Scientist: Let's start with the surface the binder covers. The target is a PIN domain-containing protein from Treponema, and the covered face is made of two helical stretches, the loops beside them and a short strand. It is rich in lysine and arginine, with a few acids and greasy patches between. The binder is an antibody Fv, numbered straight along each chain, with H: for heavy and L: for light.

Target sequence: MKPYLSKRIGLSVISEMELLSFPEITASEEQRVRLLINDCTVLFLTENIKNKAVILRRTYKIKLPDAIIAATAIENNLQLVTADREFKQIAELDLIPIKPALS

Starting heavy and light chains: VH: EVKLVESGGGLGQPGGSLRLSCATSGFEDDDDNSNWARQPPGKALEWLGFIRDGDRGVTTEYSASVKGRFTISRDNSQGILYLQMNTLRAEDSATYYCARREGGRGHYWGQGTSVTVSS VL: DVLMTQTPLSLPVSLGDQASISCRFSQSELYKNYNFPIEWYLQKSGQSPKLLIYKVSNRDSGVPDRFSGSGSGTDFTLKISRVEAEDLGVYYCFQLFDGKFTFGGGTKLEIK

Here is the predicted structure of the unmutated complex.
Amino acid sequence: MKPYLSKRIGLSVISEMELLSFPEITASEEQRVRLLINDCTVLFLTENIKNKAVILRRTYKIKLPDAIIAATAIENNLQLVTADREFKQIAELDLIPIKPALS
Amino acid sequence: EVKLVESGGGLGQPGGSLRLSCATSGFEDDDDNSNWARQPPGKALEWLGFIRDGDRGVTTEYSASVKGRFTISRDNSQGILYLQMNTLRAEDSATYYCARREGGRGHYWGQGTSVTVSS
Amino acid sequence: DVLMTQTPLSLPVSLGDQASISCRFSQSELYKNYNFPIEWYLQKSGQSPKLLIYKVSNRDSGVPDRFSGSGSGTDFTLKISRVEAEDLGVYYCFQLFDGKFTFGGGTKLEIK
Repeated sequence: MKPYLSKRIGLSVISEMELLSFPEITASEEQRVRLLINDCTVLFLTENIKNKAVILRRTYKIKLPDAIIAATAIENNLQLVTADREFKQIAELDLIPIKPALS
Repeated sequence: EVKLVESGGGLGQPGGSLRLSCATSGFEDDDDNSNWARQPPGKALEWLGFIRDGDRGVTTEYSASVKGRFTISRDNSQGILYLQMNTLRAEDSATYYCARREGGRGHYWGQGTSVTVSS
Repeated sequence: DVLMTQTPLSLPVSLGDQASISCRFSQSELYKNYNFPIEWYLQKSGQSPKLLIYKVSNRDSGVPDRFSGSGSGTDFTLKISRVEAEDLGVYYCFQLFDGKFTFGGGTKLEIK
């Protein structure tokens, strides 16, 4: 194992919005979410991400938030870590599916 | 080793029905698109449709040539993919293949099952 | 609306020749720099299609390095640097757009 690699976790601005807008989120849960977000690099919607999201949505007929999340990962050359199986159909995406032993 | 085996082919009557089955094994994931395609004798391959079972429910897509007549379904308990072929026509005579994508790679195809529709 | 055109329909060669097969589709200007994850297949007589290339340029396991894929936007190419007898058959491109997969019309690689 090579532990000298320092990794920053990227978070799509869409994912940030979804986490903070979850219905009935408690104050304690929101605080924990904000601490996690502070440890991430939030990745915003650029022109290139926008254009790729349009293409992905037309190609795979996926919902717009998912298309933006996928396009963000692809444009930044990042692996996407998710439990959401809707992303598996996206061939351009380097997907790391979450199982109980992964987070 | 991924493996796909089609079965249920045979002789059909115009206007009748036939159900094809596809047994799969060796795939790491049941969530990816499961596809049917066909090839009439001496002609090009034609994609027919897929089924995908995702977290937001089951999604199906069909080519225009079969939409409304053919139905793709899956028995998750047995890992079997089905193609229900209704309102058969002579032009449905073909070898039928099933296929799935594996692990971020491309699609792998079975050996096919033959369907002949005659009057 | 997507029209996928595979050329040539028939490609006669001598063994040892280079071969080039093209797959194009009509699409809006938006896609001109996009790398659709196109796949290439070889179907030998009496057999099912076998995967050669996925995601434009990645060879499947066991596929010889004389096969290469390239392209972007609306134009994609499969090349065979030195044709061998085992390479003969019908080649297909295959891709997803607008929620549906489409095969190209096929290219028969044959002697002569």

Colleague: Everything we say here about structure and binding is computed; none of it has been measured at the bench. In the starting model, the heavy chain covers the target's R85–Q89 helix. H:D29 and H:D31 pair with K88, H:D55 pairs with R85, and H:R52 pairs with E86. The light chain covers the N51–T59 helix, where L:L30, L:Y31 and L:Y34 pack around I55. L:Y34 and L:P37 also reach the loop at E92.

Scientist: The first edit is in CDR-L3: L:D98->E, the same charge on a longer side chain. How would you describe its impact on binding?

Colleague: Positive, most likely, so this mutant becomes the incumbent. L:D98 only grazes R58, T59 and K61 of the target, while L:E98 forms a salt bridge with R58. The extra length probably helps the acid reach the arginine. L:Y31 gives up its hydrogen bond to R58 in the same model.

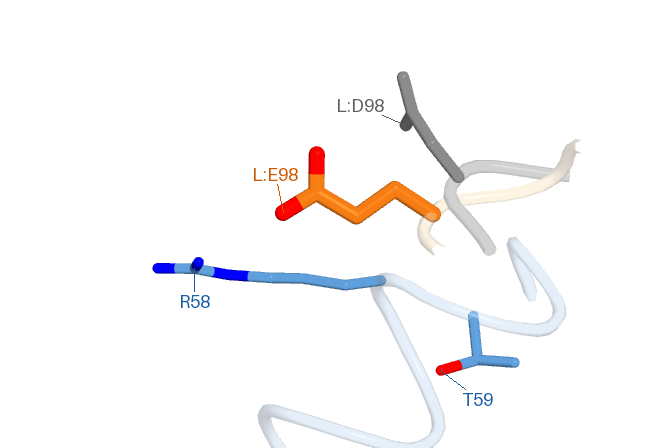
Close-up of L:D98->E, with the old side chain in gray, the new one in orange and target residues R58 and T59 in blue. Dashes in these pictures mark polar contacts in a single prediction; some don't hold up in repeat predictions, and the text doesn't count them.

Scientist: Next, two glycines are replaced, one in CDR-H3 and one in CDR-L3: H:G103->I + L:G99->R. What is the net effect on binding when the incumbent is altered this way?

Colleague: A net gain in binding is predicted, and both edits are carried forward. H:G103 has no steady contact, whereas H:I103 packs on K88. L:G99 has only a backbone pairing with T59. L:R99 keeps that, packs on Y60 and K61, and its side chain hydrogen-bonds to the backbone of R57. Both edits put a side chain where there was none, which may be why the mutant improves, though nothing separates their shares. The gain comes even though the L:E98 salt bridge with R58 disappears.

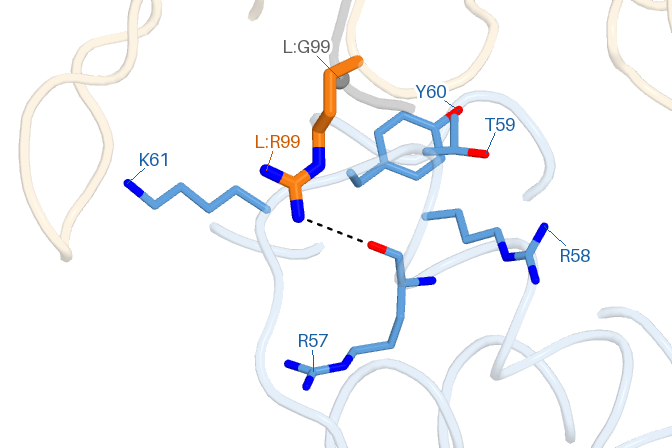
Close-up of L:G99->R beside target residues R57, R58, T59, Y60 and K61.

Scientist: Now H:D31->Y + L:K55->Y, one edit in CDR-H1 and one in CDR-L2. Is that likely to make the binder stickier toward the target?

Colleague: No, likely less sticky, so the incumbent stays. H:D31 packs on R85 and K88 and has a salt bridge with R85. H:Y31 packs on K88 and Q89 but has no charge to offer. L:K55 hardly meets A91 and L93, while L:Y55 packs on E92. Losing an acid in such a basic area is a plausible cause, but the two edits are not tested apart.

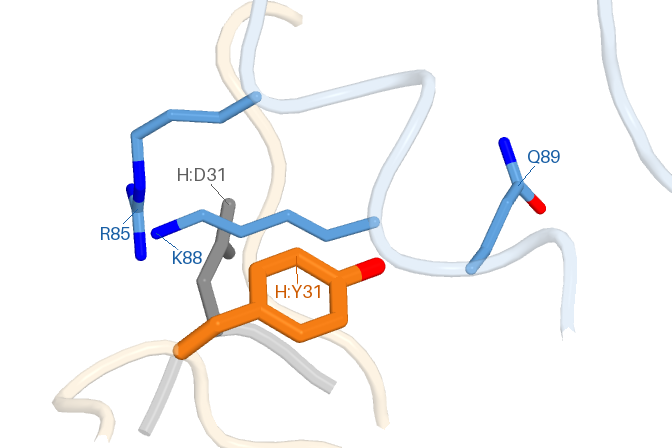
Close-up of H:D31->Y beside target residues R85, K88 and Q89.

Scientist: Back to the CDR3 loops, with H:G104->N + L:L96->P. How would you describe the impact on binding?

Colleague: Positive, most likely, and this mutant is the new incumbent. H:G104 makes no steady contact. H:N104 packs on D94 and L95 of the target's strand, and its side chain hydrogen-bonds to the backbone of L95. L:P96 packs on T59 and Y60, just as L:L96 does. The new contacts therefore point toward the asparagine, whose polar side chain suits exposed backbone, but the proline's share is unknown. Elsewhere, H:D32 now pairs with R85 in place of H:D31, and L:K55 bonds to the backbone of L93.

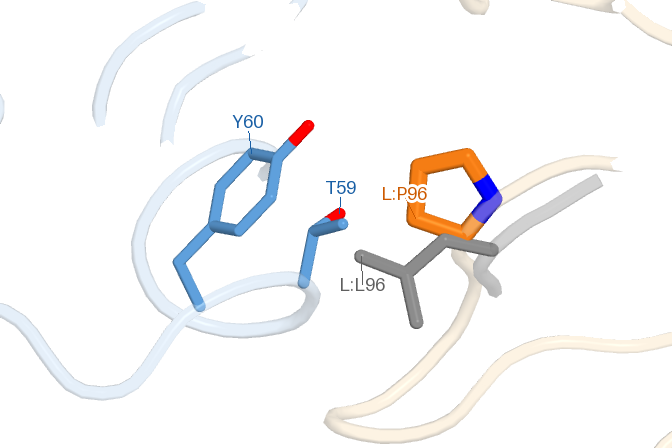
Close-up of L:L96->P beside target residues T59 and Y60.

Scientist: From that incumbent, H:D31->E + L:Y34->L. What is the net effect on binding?

Colleague: A net loss in binding is predicted, and a large one; neither edit is kept. L:Y34, in CDR-L1, packs on K52, I55 and E92 and hydrogen-bonds to E92. L:L34 keeps only the packing on I55. H:D31 packs on K88, but H:E31 just brushes it, and the H:D32 salt bridge with R85 goes too. Leucine cannot replace tyrosine's hydrogen bond, which probably contributes, though the pair leaves the blame shared.

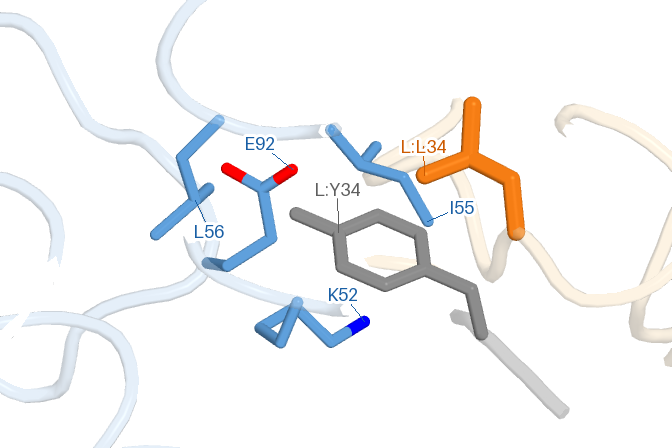
Close-up of L:Y34->L beside target residues K52, I55, L56 and E92.

Scientist: Then H:N104->R + L:P37->L, in CDR-H3 and CDR-L1. Is this mutant likely to be stickier toward the target?

Colleague: No, likely much less sticky, and the incumbent stands. H:N104 contacts D94 and L95, and L:P37 packs on A91 and E92. The model cannot place either replacement side chain reliably, so there are no new contacts to read. Arginine is much larger than asparagine and may not fit the same spot, but that is a guess, and the leucine could matter as much.

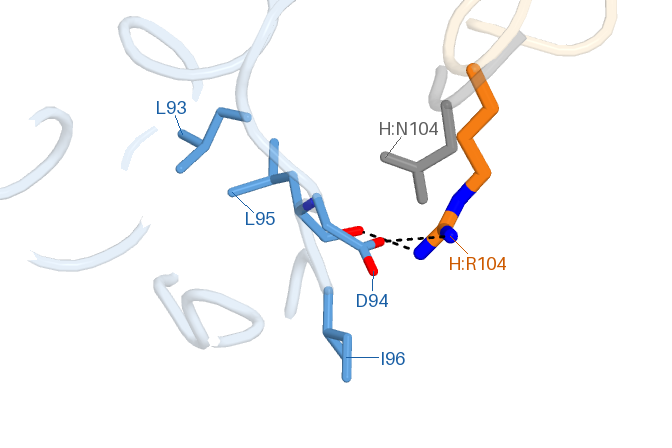
Close-up of H:N104->R beside target residues L93, D94, L95 and I96.

Scientist: A single edit in CDR-H2: H:G54->I. How would you describe its impact on binding?

Colleague: Negligible, most likely, so the incumbent is unchanged. H:G54 sits lightly against R85 and E86, while H:I54 packs on both. In exchange, H:D53 loses its backbone hydrogen bond to R85 and H:D55 no longer packs there. The new greasy contact and the lost polar ones may simply offset each other.

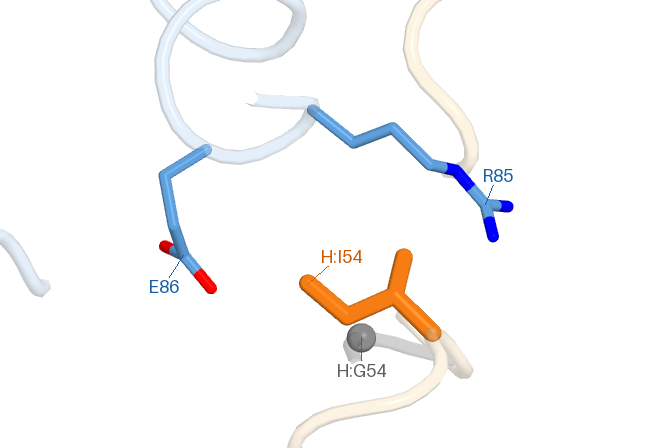
Close-up of H:G54->I beside target residues R85 and E86.

Scientist: The same glycine again, now with a CDR-L1 edit: H:G54->T + L:Y31->F. What is the net effect on binding?

Colleague: No net effect is predicted, and the incumbent stays. H:T54 touches R85 and E86 as lightly as the glycine. L:F31 packs on I55 as L:Y31 does. Phenylalanine keeps the aromatic ring and drops only a hydroxyl that has no hydrogen bond to the target in the incumbent, which fits the flat result. A few neighboring contacts with R58 and R85 are lost, without visible cost.

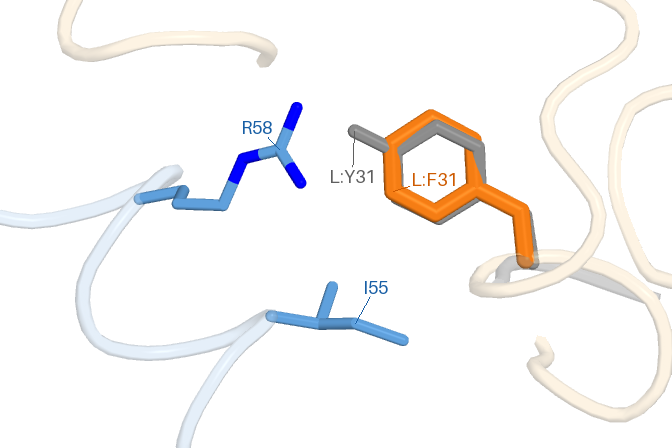
Close-up of L:Y31->F beside target residues I55 and R58.

Scientist: Two CDR-H3 edits together: H:R101->F + H:N104->E. Is the binder likely to get stickier?

Colleague: No, likely far less sticky, so both are dropped. H:R101 hydrogen-bonds through its side chain to the backbone of K88 and packs on A91; H:F101 holds no steady contact. H:E104 only skims L95 and P97, without the asparagine's packing or hydrogen bond. An acid near D94 probably meets repulsion. H:R56 gains salt bridges with D66 and D84, but they don't rescue the mutant, and the two edits can't be ranked against each other.

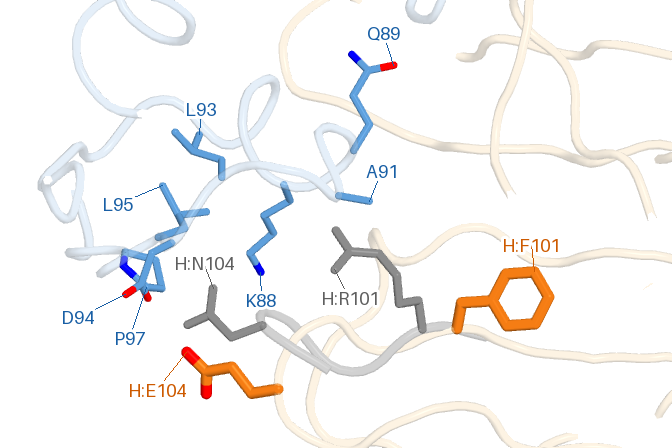
Close-up of H:R101->F and H:N104->E beside target residues K88, Q89, A91, L93, D94, L95 and P97.

Scientist: Two tyrosines on the heavy chain: H:D30->Y + H:R56->Y. How would you describe the impact on binding?

Colleague: Negligible, most likely; the incumbent remains. Position 30, in CDR-H1, stays at the margin of K88 with either residue. H:R56, in CDR-H2, lies near K63, a like charge, while H:Y56 packs on K63 and E86. That looks like an improvement, yet no gain is predicted, and the contacts don't say why.

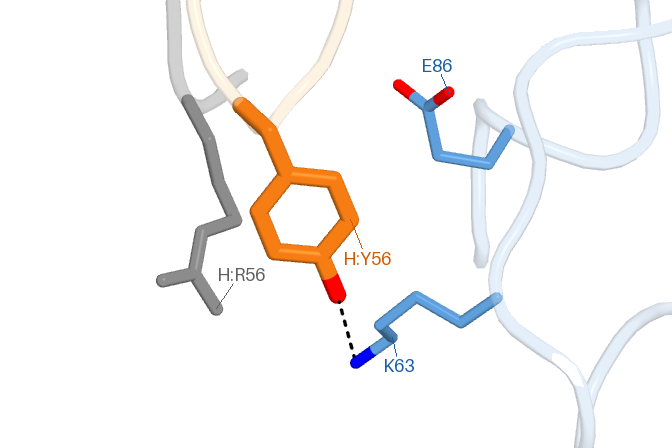
Close-up of H:R56->Y beside target residues K63 and E86.

Scientist: On the light chain, L:Y31->L + L:E98->Q. What is the net effect on binding?

Colleague: A large net loss in binding is predicted, and neither edit is kept. The listed contacts hardly explain it: L:L31 still packs on I55, and L:Q98 still lies lightly against R58 and T59. What does change is chemistry. The ring goes at 31, and the negative charge near R58 goes at 98. Either could matter, and this mutant can't tell us which.

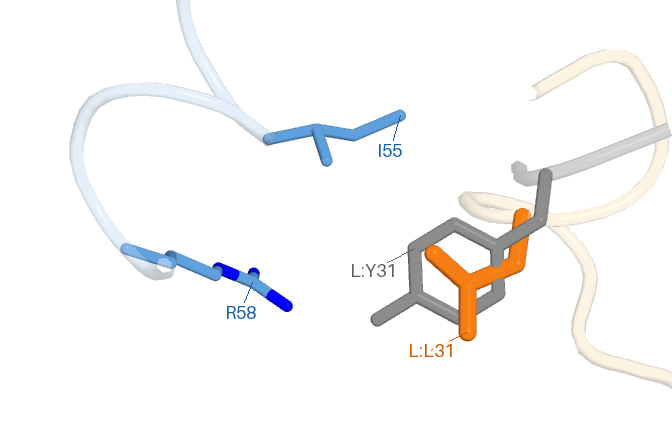
Close-up of L:Y31->L beside target residues I55 and R58.

Scientist: Next, L:N35->K in CDR-L1, which places a positive charge near E92. Is it likely to make the binder stickier toward the target?

Colleague: No, likely unchanged, so the incumbent stays. L:N35 is only marginally in touch with E92, and so is L:K35. The lysine forms no salt bridge in the model, so its charge probably counts for little. H:R56 picks up salt bridges with D66 and E86, but that is on the other chain and brings no predicted gain.

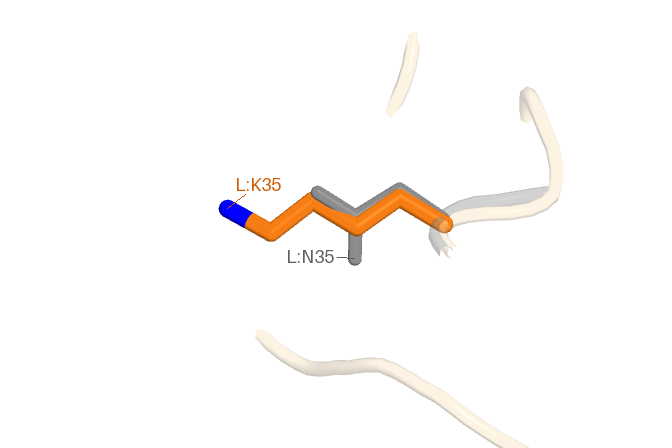
Close-up of L:N35->K, with no target residue close enough to be drawn.

Scientist: A conservative swap in CDR-H3: H:I103->L. How would you describe its impact?

Colleague: Negligible for binding, most likely, and the isoleucine stays. H:I103 packs on K88 and L95; H:L103 does the same and adds P97. The two side chains are equally greasy and much the same size, so the site probably treats them alike.

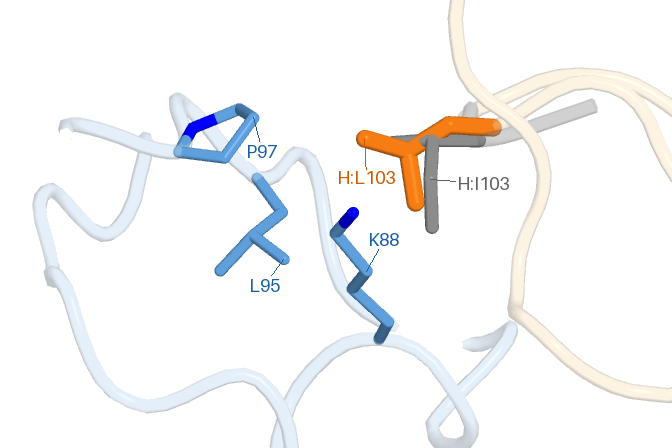
Close-up of H:I103->L beside target residues K88, L95 and P97.

Scientist: Two light-chain tyrosines: L:L30->Y + L:P96->Y. What is the net effect on binding?

Colleague: A net loss in binding is predicted, so the incumbent holds. Locally the new residues look busy. L:Y30 packs on V54, I55 and R58, where L:L30 packs on N51 and I55. L:Y96 keeps the packing on T59 and Y60 and adds a side-chain hydrogen bond to the backbone of T59. But L:R99 loses its backbone pairings with R58 and T59, and L:F36 loses I55. The bulkier side chains may push their neighbors out of place, though which one does so is open.

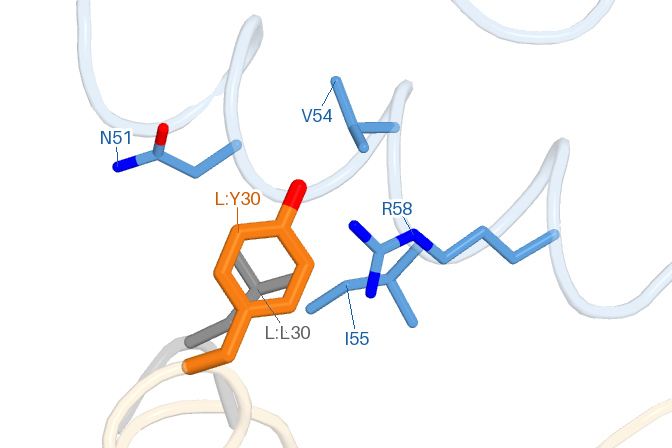
Close-up of L:L30->Y beside target residues N51, V54, I55 and R58.

Scientist: Position 54 once more, alone: H:G54->N. Is the binder likely to be stickier?

Colleague: No, likely unchanged; the glycine stays in the incumbent. H:N54 gains a hydrogen bond to E86, and H:R56 gains a salt bridge with D84. Meanwhile H:D55 loses its salt bridge and packing with R85, and H:D53 loses its backbone hydrogen bond there. As with isoleucine, the gains and losses may cancel.

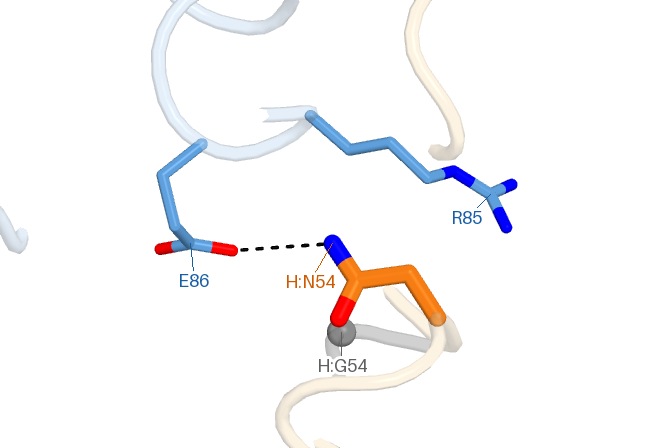
Close-up of H:G54->N beside target residues R85 and E86.

Scientist: Now H:R52->H + H:N104->I, in CDR-H2 and CDR-H3. How would you describe the impact on binding?

Colleague: Strongly negative, most likely, so neither is adopted. H:R52 has a salt bridge with E86, a side-chain hydrogen bond to the backbone of R85, and packing on Q89. H:H52 keeps only the packing. H:I104 finds no steady contact, where H:N104 holds D94 and L95. Isoleucine can't form the asparagine's side-chain hydrogen bond, which may be part of the loss, but both sites lose contacts at once.

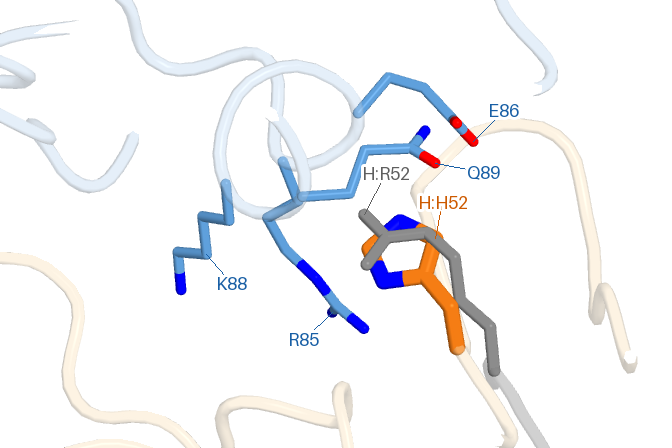
Close-up of H:R52->H beside target residues R85, E86, K88 and Q89.

Scientist: And H:T59->K + L:K55->R, both in CDR2 loops. What is the net effect on binding?

Colleague: A net loss in binding is predicted, and the incumbent is kept. H:T59 packs on K61, but H:K59 has no steady contact, probably because two lysines repel. L:K55 hydrogen-bonds to the backbone of L93, while L:R55 merely skims A91 to D94. H:D32 also loses its salt bridge with R85. The loss can't be assigned to one edit.

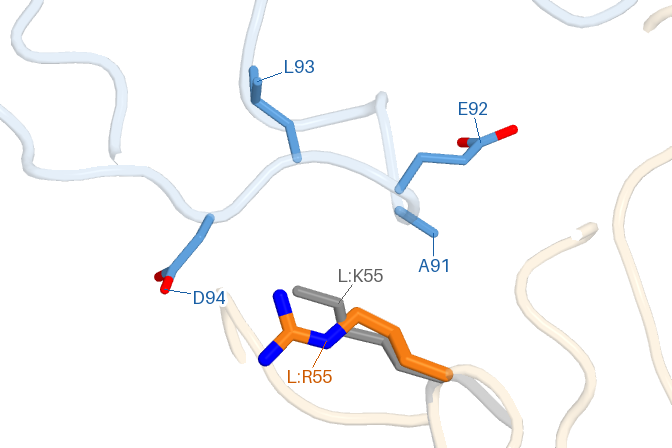
Close-up of L:K55->R beside target residues A91, E92, L93 and D94.

Scientist: So which design finishes on top?

Colleague: The incumbent set by H:G104->N + L:L96->P. It also carries L:D98->E, H:G103->I and L:G99->R, and it is predicted to bind far better than the start.

Final heavy and light chains: VH: EVKLVESGGGLGQPGGSLRLSCATSGFEDDDDNSNWARQPPGKALEWLGFIRDGDRGVTTEYSASVKGRFTISRDNSQGILYLQMNTLRAEDSATYYCARREINRGHYWGQGTSVTVSS VL: DVLMTQTPLSLPVSLGDQASISCRFSQSELYKNYNFPIEWYLQKSGQSPKLLIYKVSNRDSGVPDRFSGSGSGTDFTLKISRVEAEDLGVYYCFQPFERKFTFGGGTKLEIK

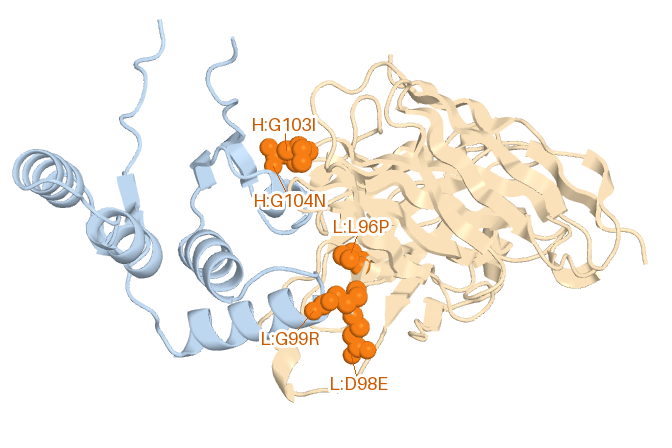
The whole final complex, with the target in pale blue, the binder in pale orange and the side chains that differ from the start as orange spheres.

Scientist: What does this target want from a binder, then?

Colleague: The predictions favor acids facing the basic helix: H:D29 on K88, and H:D32 and H:D55 on R85. Those three are never edited, so that rests on contacts alone. H:D31 is safest left as it is, since both its replacements come in losing pairs. Between the acids, H:R52 answers E86, and H:R101 reaches the backbone of K88.

In CDR-H3, position 103 favors a medium-sized greasy side chain, isoleucine or leucine. Position 104 favors asparagine: arginine, glutamate and isoleucine all fall far behind, though always alongside a second edit.

On the light chain, position 31 seems to want an aromatic ring, with or without the hydroxyl. L:Y34 offers both a ring and a hydrogen bond to E92, and L:P37 packs beside it. L:R99 spans R57 to K61, and an acid at 98 looks sensible near R58. L:K55 is best kept, as tyrosine and arginine there both appear in losing pairs.

Scientist: And what should be avoided?

Colleague: Extra positive charge facing K61, an acid near D94, and bulky swaps at L:30 and L:96 together, all with the doubt that paired edits leave. H:G54 is a poor place to look for gains, since isoleucine and asparagine alone, and threonine in a pair, change nothing much. And a new contact isn't enough by itself: several mutants here gain one and are still not predicted to bind better.